User: The target is an Agenet domain-containing protein from Brassiceae, possibly just one domain of it: MSQTYLPFKDGQTVEVRSFEHGFRGAWFRCKIVRIYKVEGKLYYSLKYLDYENEEIHEQQVFQRFEDEEKEFLMVRPSYPSVHKIKADQELARGSWKVGDFVDWHKDDCYWSGTVSAIKNNGALKVELYPPPRGEGDTCNALSKDLRPSLEWSLEDGWTSPSTDGRQGNVLARET

The starting design is a 79-residue minibinder: GSKWTATVKLKDKLAFVLFIYEDGELSILDVFVRPINKNSSWKSVGEEPDKPLTREELEKHFTKEEVDEIYRLILEAVQ

Backbone model:
């Protein structure tokens, strides 16, 4: 099957993840400043868009997660905004349910997890992925701070847990 | 020139392509290759940074048909 992917280029806004402790399971909005190769390894120079400082950070594009042999792509396209009105309307209507995959906006980044409880006052509990995939906490969240969690891969592009039909694809669910 | 990356899915492998696209011309600088069905590292096929790969150099690592597919898909992606 022929496949085409959106290219990444200098100056493009993207989302970036980290496997560093304290940031596991979080996505950061970044701008690619430069793409370059050193000793056979590919790097992006990144500017973190939601932080006040203007520091440029260098990040290897493909990284291993702990003892796994598979390398993961540490960058994905910016979170889709093509259906912004529909997504906002779904969030405004209180469409969240226990088990939904969500990104929780906190501390200028987006933490992936699942809704574990919905309280009588409308607040939600979000369970972050356990270590080593995430930071493992259960957090109190407001509906306004949640967005649907999406997956992106080099193989399939964007996929949705509820419509993607990818039962048994563990790699797609780890993002 | 501006550098780009794009992914091409071939029958048995993934190719992550580093390239320049300027004035309608495409220059592939490197390709990082991984088998689809294996947990393995991505491997660069290029030896030098920033030196465009020739078709002959690419054909050392890909079939002629695969090289044609790589060029076609990345050119399509930047249009």
């Amino acid at each position: 099957m022929s496949q085409t992917y959106l290219p990444f280029k200098d100056g493009q806004t993207v989302e970036v993840r980290s496997f560093e402790h304290g940031f596991r399971g979080a996505w950061f909005r970044c701008k690619i400043v430069r793409i370059y190769k050193v000793e056979g390894k590919l790097y992006y120079s990144l500017k973190y868009l939601d932080y006040e400082n203007e520091e440029i950070h260098e990040q290897q594009v493909f990284q291993r997660f702990e003892d796994e042999e598979k390398e993961f792509l540490m960058v994905r396209p910016s979170y889709p905004s093509v259906h912004k009105i529909k997504a906002d309307q779904e969030l405004a209507r209180g469409s969240w349910k226990v088990g939904d995959f969500v990104d929780w906006h906190k501390d200028d980044c987006y933490w992936s997890g699942t809704v574990s409880a919905i309280k009588n006052n409308g607040a939600l509990k979000v369970e972050l992925y356990p270590p080593p995939r995430g930071e493992g906490d259960t957090c109190n969240a407001l509906s306004k701070d949640l967005r649907p969690s999406l997956e992106w891969s080099l193989e399939d592009g964007w996929t949705s847990p509820s419509t993607d039909g990818r039962q048994g694809n563990v790699l797609a669910r780890e993002t | 020139g501006s550098k780009w990356t794009a992914t091409v899915k071939l029958k048995d492998k993934l190719a992550f392509v580093l390239f320049i696209y300027e004035d309608g011309e495409l220059s592939i600088l490197d390709v990082f290759v991984r088998p689809i069905n294996k947990n393995s590292s991505w491997k660069s096929v290029g030896e030098e940074p920033d030196k465009p790969l020739t078709r002959e150099e690419l054909e050392k690592h890909f079939t002629k048909e695969e090289v044609d597919e790589i060029y076609r898909l990345i050119l399509e992606a930047v249009q």

How does it sit?

Model: Its first strand pairs with a target strand, with backbone hydrogen bonds from binder Lys3 and Thr5 to target Asp10 and Phe8. Binder Phe16, Leu18 and Phe32 cover target Leu42, binder Asp30 forms a salt bridge with target Lys37, and a binder loop reaches target Arg64 and Glu71. All structures and binding effects here are computed estimates, untested by experiment.

User: Would swapping binder Phe16 to Ile disrupt binding?

Model: No, predicted binding looks undisturbed. On the second strand, Phe16 rests against target Leu42 and Phe62. Ile keeps Phe62 and trades Leu42 for Leu154, so a smaller hydrophobic group seems adequate. The starting design remains the parent sequence, the one each new candidate is built from and compared with.

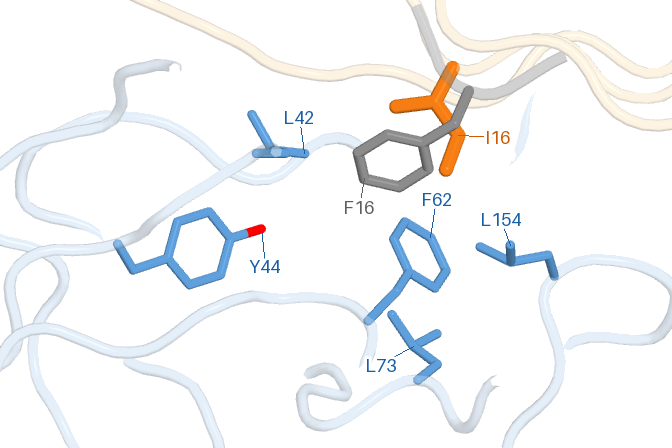
Phe16 to Ile near target Leu42, Phe62 and Leu154, with the old side chain gray, the new one orange and target residues blue. The close-ups each come from a single predicted structure, whose polar contacts are dashed; the text goes by what most predictions agree on, which may be fewer bonds.

User: Does Leu73 to Arg improve binding, or is it a liability?

Model: Neither; it's predicted to be neutral, and isn't kept. Leu73, on the binder's second helix, only grazes target Ser2, Gln3 and Thr4, while Arg brushes Tyr5. There seems to be little packing to lose.

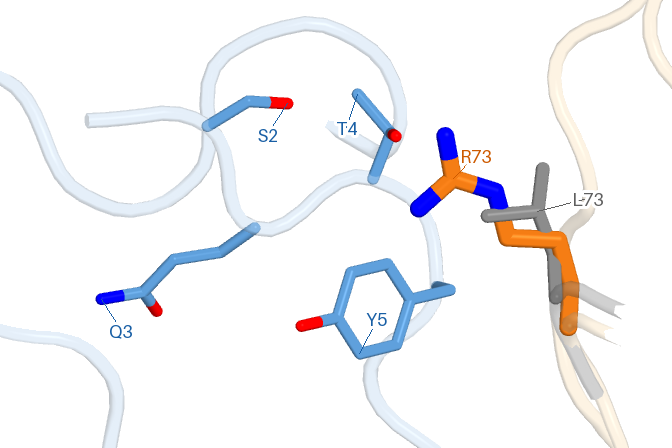
Leu73 to Arg beside target Ser2, Gln3, Thr4 and Tyr5.

User: Is Trp42 to Ile a neutral change?

Model: No, it's predicted to be detrimental. This loop tryptophan lies against target Phe62 and Leu154, and its backbone hydrogen-bonds to target Glu71. The candidate has no reliable placement, but Ile plausibly cannot cover the same surface as the broad ring. Trp stays.

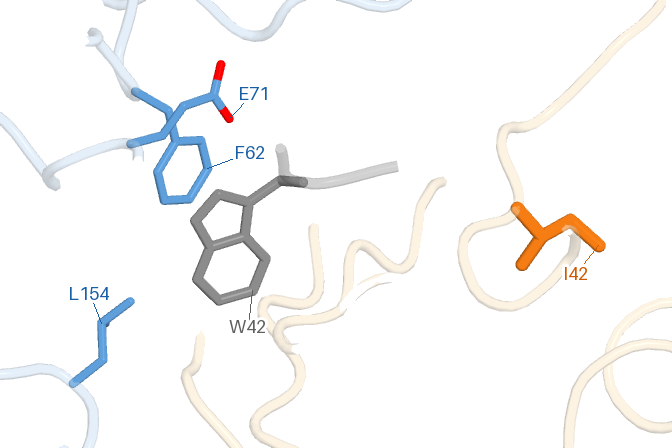
Trp42 to Ile, overlaid on the parent's pose, with target Phe62, Glu71 and Leu154.

User: What's the verdict on Ala77 to Ser?

Model: Neutral, with predicted binding unchanged, so Ala stays. It sits on the second helix, just within reach of target Tyr5 and Pro7. Ser settles against Pro7, but its hydroxyl finds no hydrogen-bond partner on the target.

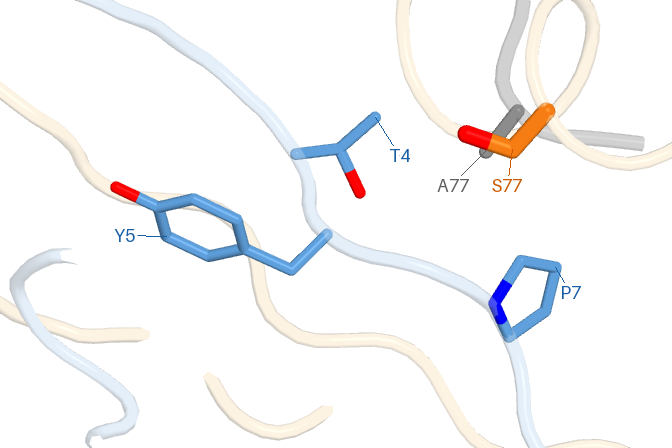
Ala77 to Ser near target Thr4, Tyr5 and Pro7.

User: Is it correct to say that Ser41 to Glu outperforms the parent sequence?

Model: No, predicted performance is on par, and it isn't adopted. Ser41, in the loop, hydrogen-bonds to target Arg64 and touches Glu71. Glu keeps the latter contact and makes a salt bridge with Arg64. The cost of shedding water may offset the added attraction.

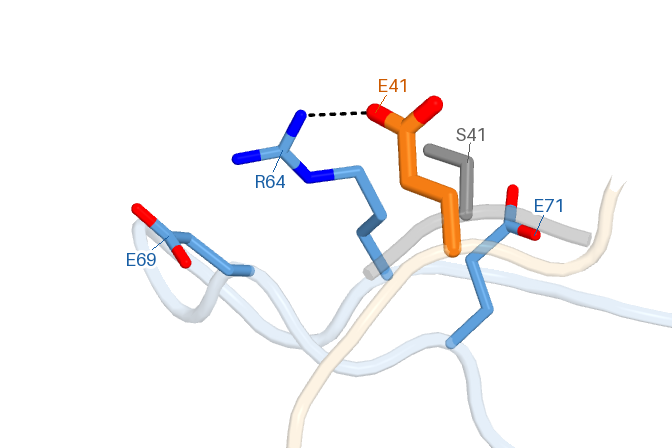
Ser41 to Glu with target Arg64, Glu69 and Glu71.

User: Would Leu18 to Asp disrupt binding?

Model: Yes, severely, in the prediction. Leu18 extends from the second strand onto target Leu42, whereas the Asp candidate finds no convincing docking. A charge probably suits this hydrophobic spot poorly, so Leu stays.

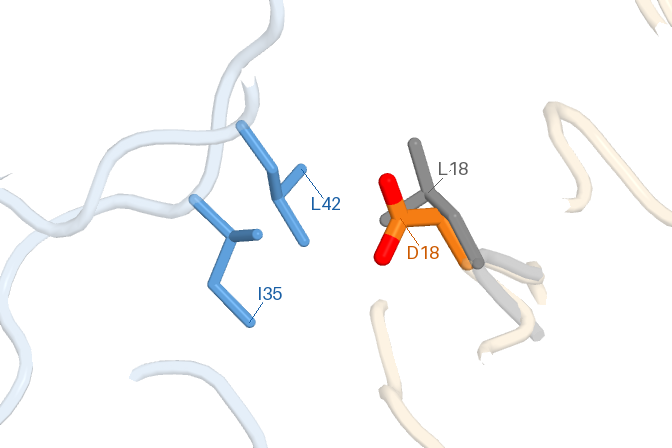
Leu18 to Asp, overlaid on the parent's pose, with target Ile35 and Leu42.

User: Does Thr5 to Ala help, or is it a liability?

Model: It's a major predicted liability, and is dropped. Besides pairing its backbone with target Phe8, Thr5 uses its side chain to hydrogen-bond to that residue's backbone and to target Tyr44, while touching Ile35. With Ala the binding mode is uncertain. Losing the hydroxyl and branched shape likely removes an anchor for the strand.

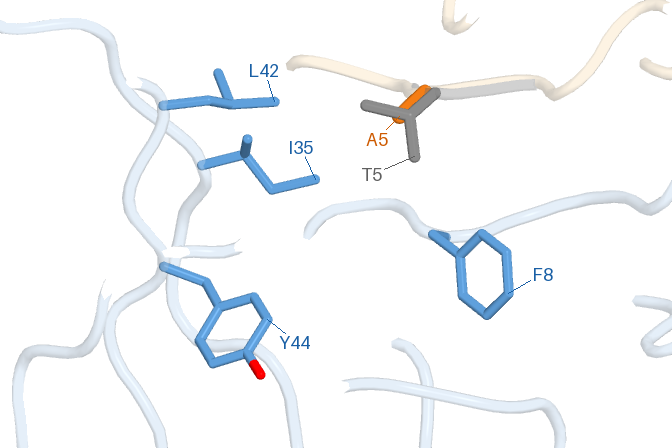
Thr5 to Ala among target Phe8, Ile35, Leu42 and Tyr44.

User: Is Thr7 to Asn neutral as far as binding goes?

Model: No, it's expected to be very detrimental. Thr7, on the same strand, contacts target Tyr5 and Leu154, and the Asn candidate has no dependable pose. An amide may be too polar for these neighbours, and Asn generally favors strands less. Thr is retained.

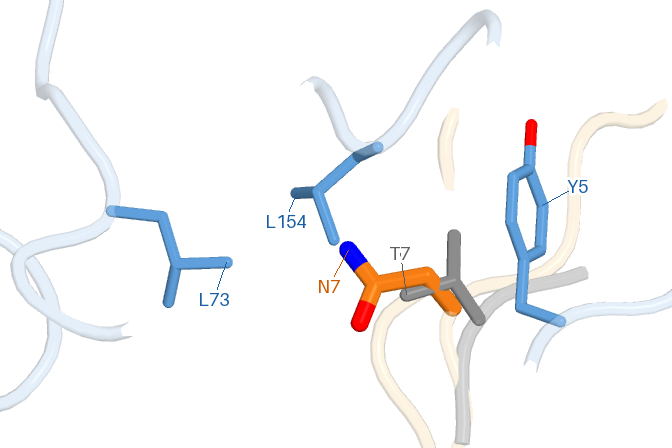
Thr7 to Asn, overlaid on the parent's pose, with target Tyr5, Leu73 and Leu154.

User: What's the verdict on Glu76 to Arg?

Model: Neutral; modelled binding doesn't change, and neither does the parent sequence. Neither side chain at this second-helix position makes lasting contact with the target, which may be why reversing the charge matters so little.

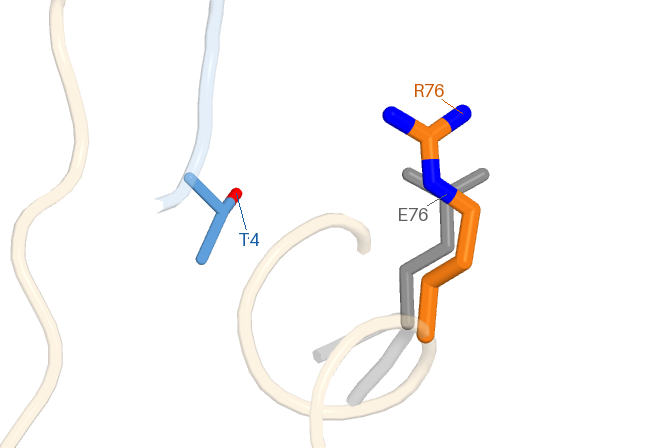
Glu76 to Arg with target Thr4.

User: Does the Lys3 to Thr candidate outperform the parent sequence?

Model: No, they're predicted to be level, so Lys stays. Both residues hydrogen-bond through their backbone to target Asp10 and lean on Ile35. This end of the first strand apparently needs no positive charge.

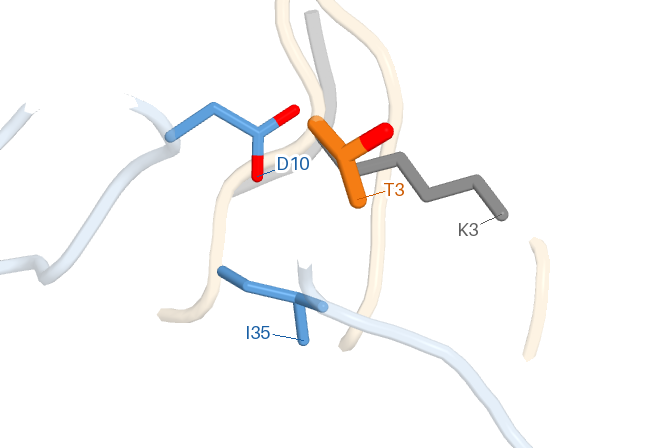
Lys3 to Thr beside target Asp10 and Ile35.

User: Would Ser41 to Asp disrupt binding?

Model: No, it looks undisturbed in the prediction, and Ser stays. Asp turns the hydrogen bond to target Arg64 into a salt bridge, but also puts negative charge near target Glu71. With Glu neutral too, an acid here seems to offer no net advantage.

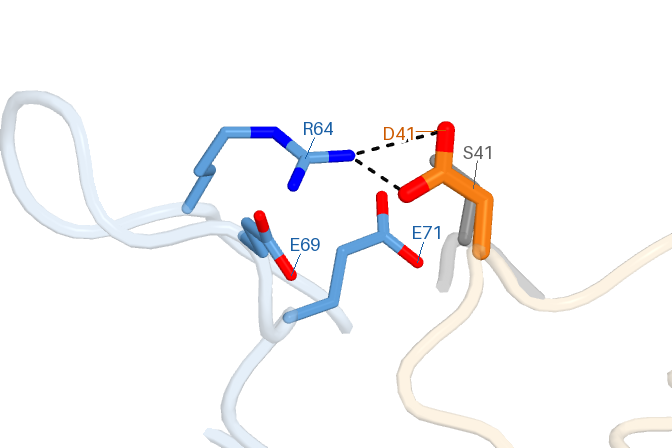
Ser41 to Asp with target Arg64, Glu69 and Glu71.

User: Is Ala77 to Glu an improvement or a liability?

Model: Neither; it's computed to be neutral and isn't carried forward. Where Ala skims target Tyr5 and Pro7, Glu reaches Thr4 without forming a salt bridge. As with Ser, this edge position seems accommodating.

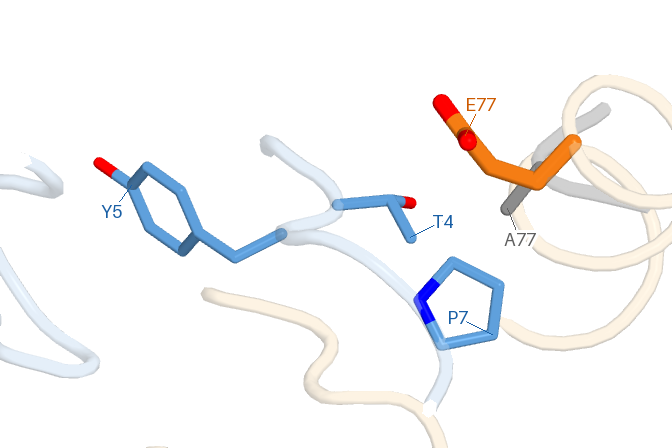
Ala77 to Glu near target Thr4, Tyr5 and Pro7.

User: Is Ala6 to Tyr a neutral change?

Model: No, predicted binding suffers, so Ala stays. It fits against target Pro7 in the middle of the paired strands. The Tyr candidate can't be placed with confidence; perhaps its ring crowds the strands apart.

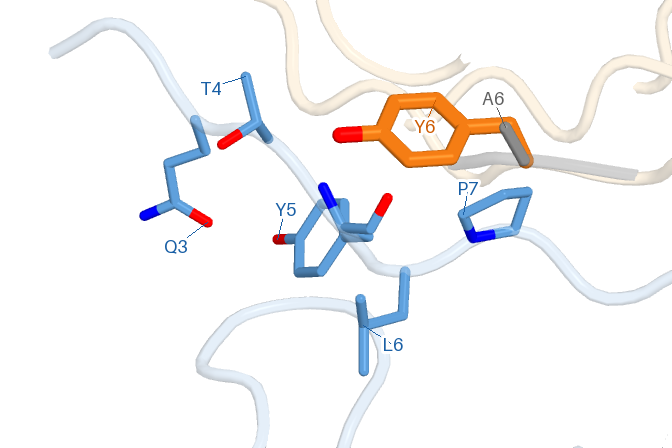
Ala6 to Tyr, overlaid on the parent's pose, along target Gln3 through Pro7.

User: What's the verdict on Arg34 to Tyr?

Model: Favourable: predicted binding improves. On the third strand, Arg34 forms a salt bridge with target Glu155 but sits near the like charge of target Lys70. Tyr gives up the bridge and lies against Lys70, plausibly replacing repulsion with packing. Binder Ser40 also gains a backbone hydrogen bond to target Glu71, and binder Phe16 reaches target Val61. Binder Ser44 and Gly46 lose their hydrogen bonds to target Lys37, as they do in several neutral candidates. This becomes the parent sequence.

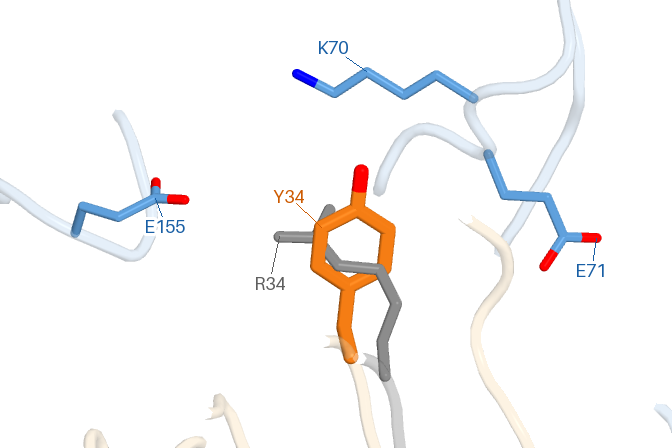
Arg34 to Tyr with target Lys70, Glu71 and Glu155.

User: Is it correct to say that adding Val8 to Ile outperforms this parent sequence?

Model: Correct; it's predicted to bind better, and Ile8 is carried forward with Tyr34. On the first strand, Val only brushes target Gln3 and Thr4, and Ile touches Thr4 and Tyr5 just as lightly. These contacts don't explain the gain.

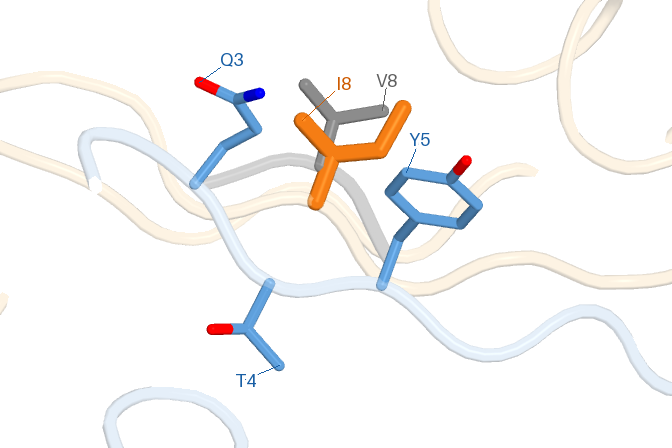
Val8 to Ile beside target Gln3, Thr4 and Tyr5.

User: Would Thr7 to Leu disrupt binding?

Model: No, it greatly enhances predicted binding. In the parent sequence, Thr7 pairs its backbone with target Leu6 and contacts Leu154. Leu preserves both and also reaches target Trp152. Nearby, binder Thr5 regains its side-chain bond to the backbone of target Phe8, while binder Ala6 meets target Pro7 and binder Phe16 meets Phe8. Taken with the Asn result, this suggests a hydrophobic pocket that Thr underfills. Leu7 joins the parent sequence.

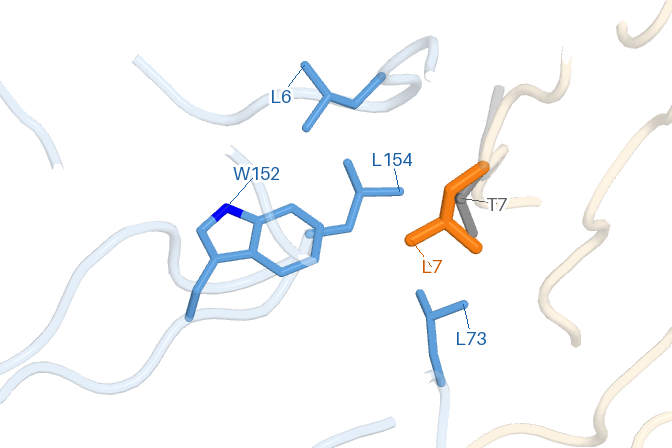
Thr7 to Leu with target Leu6, Leu73, Trp152 and Leu154.

User: Does Leu18 to Lys improve binding, or is it a liability?

Model: It's a severe liability in the prediction, and is discarded. Leu18 now touches target Lys37 as well as Leu42, and with Lys no trustworthy complex emerges. Repulsion from Lys37 could contribute, but since Asp also fares badly, the likelier lesson is that this position needs a nonpolar side chain.

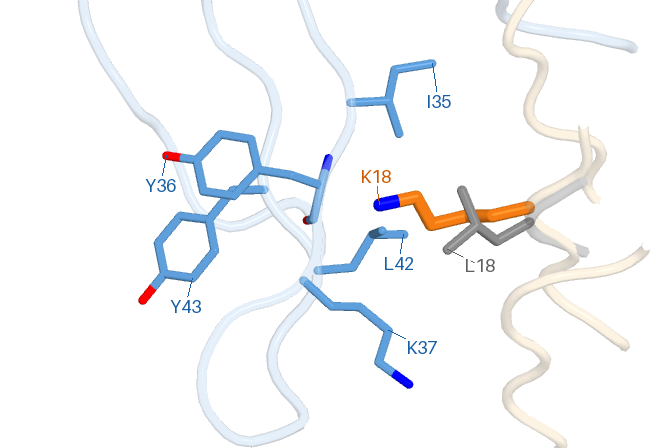
Leu18 to Lys, overlaid on the parent's pose, with target Ile35, Lys37 and Leu42.

User: Is Leu73 to Arg neutral in the current parent sequence?

Model: No, here it's predicted to be detrimental, so Leu stays. Binder Leu73 now rests on target Tyr5, while Arg merely skirts Ser2, Gln3 and Thr4. Backbone pairing from binder Lys3 to target Asp10 and from binder Leu7 to target Leu6 is also lost, along with binder Ala6's contact with target Pro7. The swap probably costs more than before because Leu now has real packing to lose.

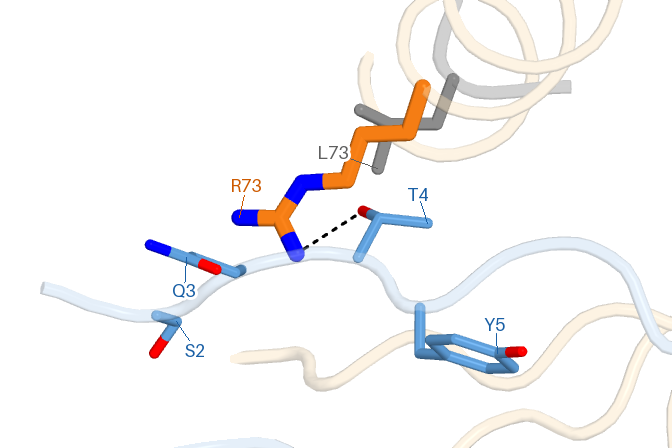
Leu73 to Arg in the updated parent sequence, beside target Ser2, Gln3, Thr4 and Tyr5.

User: Which design comes out best overall?

Model: The one combining Arg34 to Tyr, Val8 to Ile and Thr7 to Leu: GSKWTALIKLKDKLAFVLFIYEDGELSILDVFVYPINKNSSWKSVGEEPDKPLTREELEKHFTKEEVDEIYRLILEAVQ

It is predicted to bind far better than the starting design, with a confidently modelled interface.

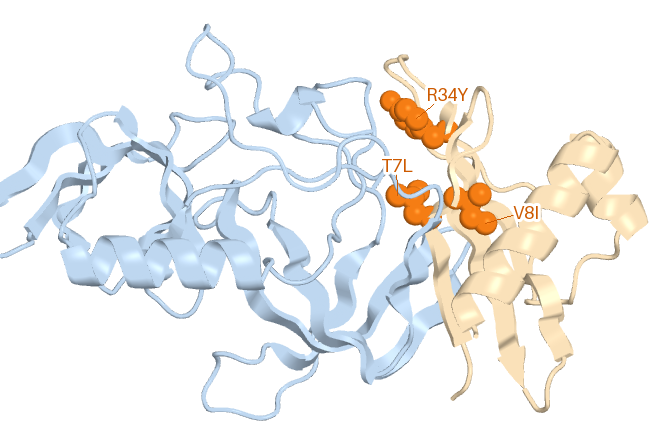
The final complex, with the target pale blue, the binder pale orange and the side chains that differ from the start as orange spheres.

User: So what does this target want from a binder?

Model: The predictions favor a first strand paired along target Thr4 to Asp10. On that strand, they favor a hydroxyl-bearing Thr5 for target Phe8 and Tyr44, a small residue at 6 against target Pro7, and hydrophobic Leu7 against target Trp152 and Leu154. Ile is preferred to Val at 8, for unclear reasons.

Beside the strand, they favor nonpolar side chains at binder positions 16 and 18 over the patch around target Leu42 and Phe62, the broad ring of binder Trp42 against Phe62, and uncharged Tyr34 against target Lys70. Binder Phe32 and Asp30 also contact the target, though no swap probes them. Binder Leu73 is worth keeping once it meets target Tyr5.

The changes to avoid are either charge at binder position 18, Asn at 7, bulk at 6, and trimming Thr5 or Trp42. Binder positions 3, 41, 76 and 77 tolerate the swaps tried in the starting design, but none brings a predicted gain, even with a new salt bridge.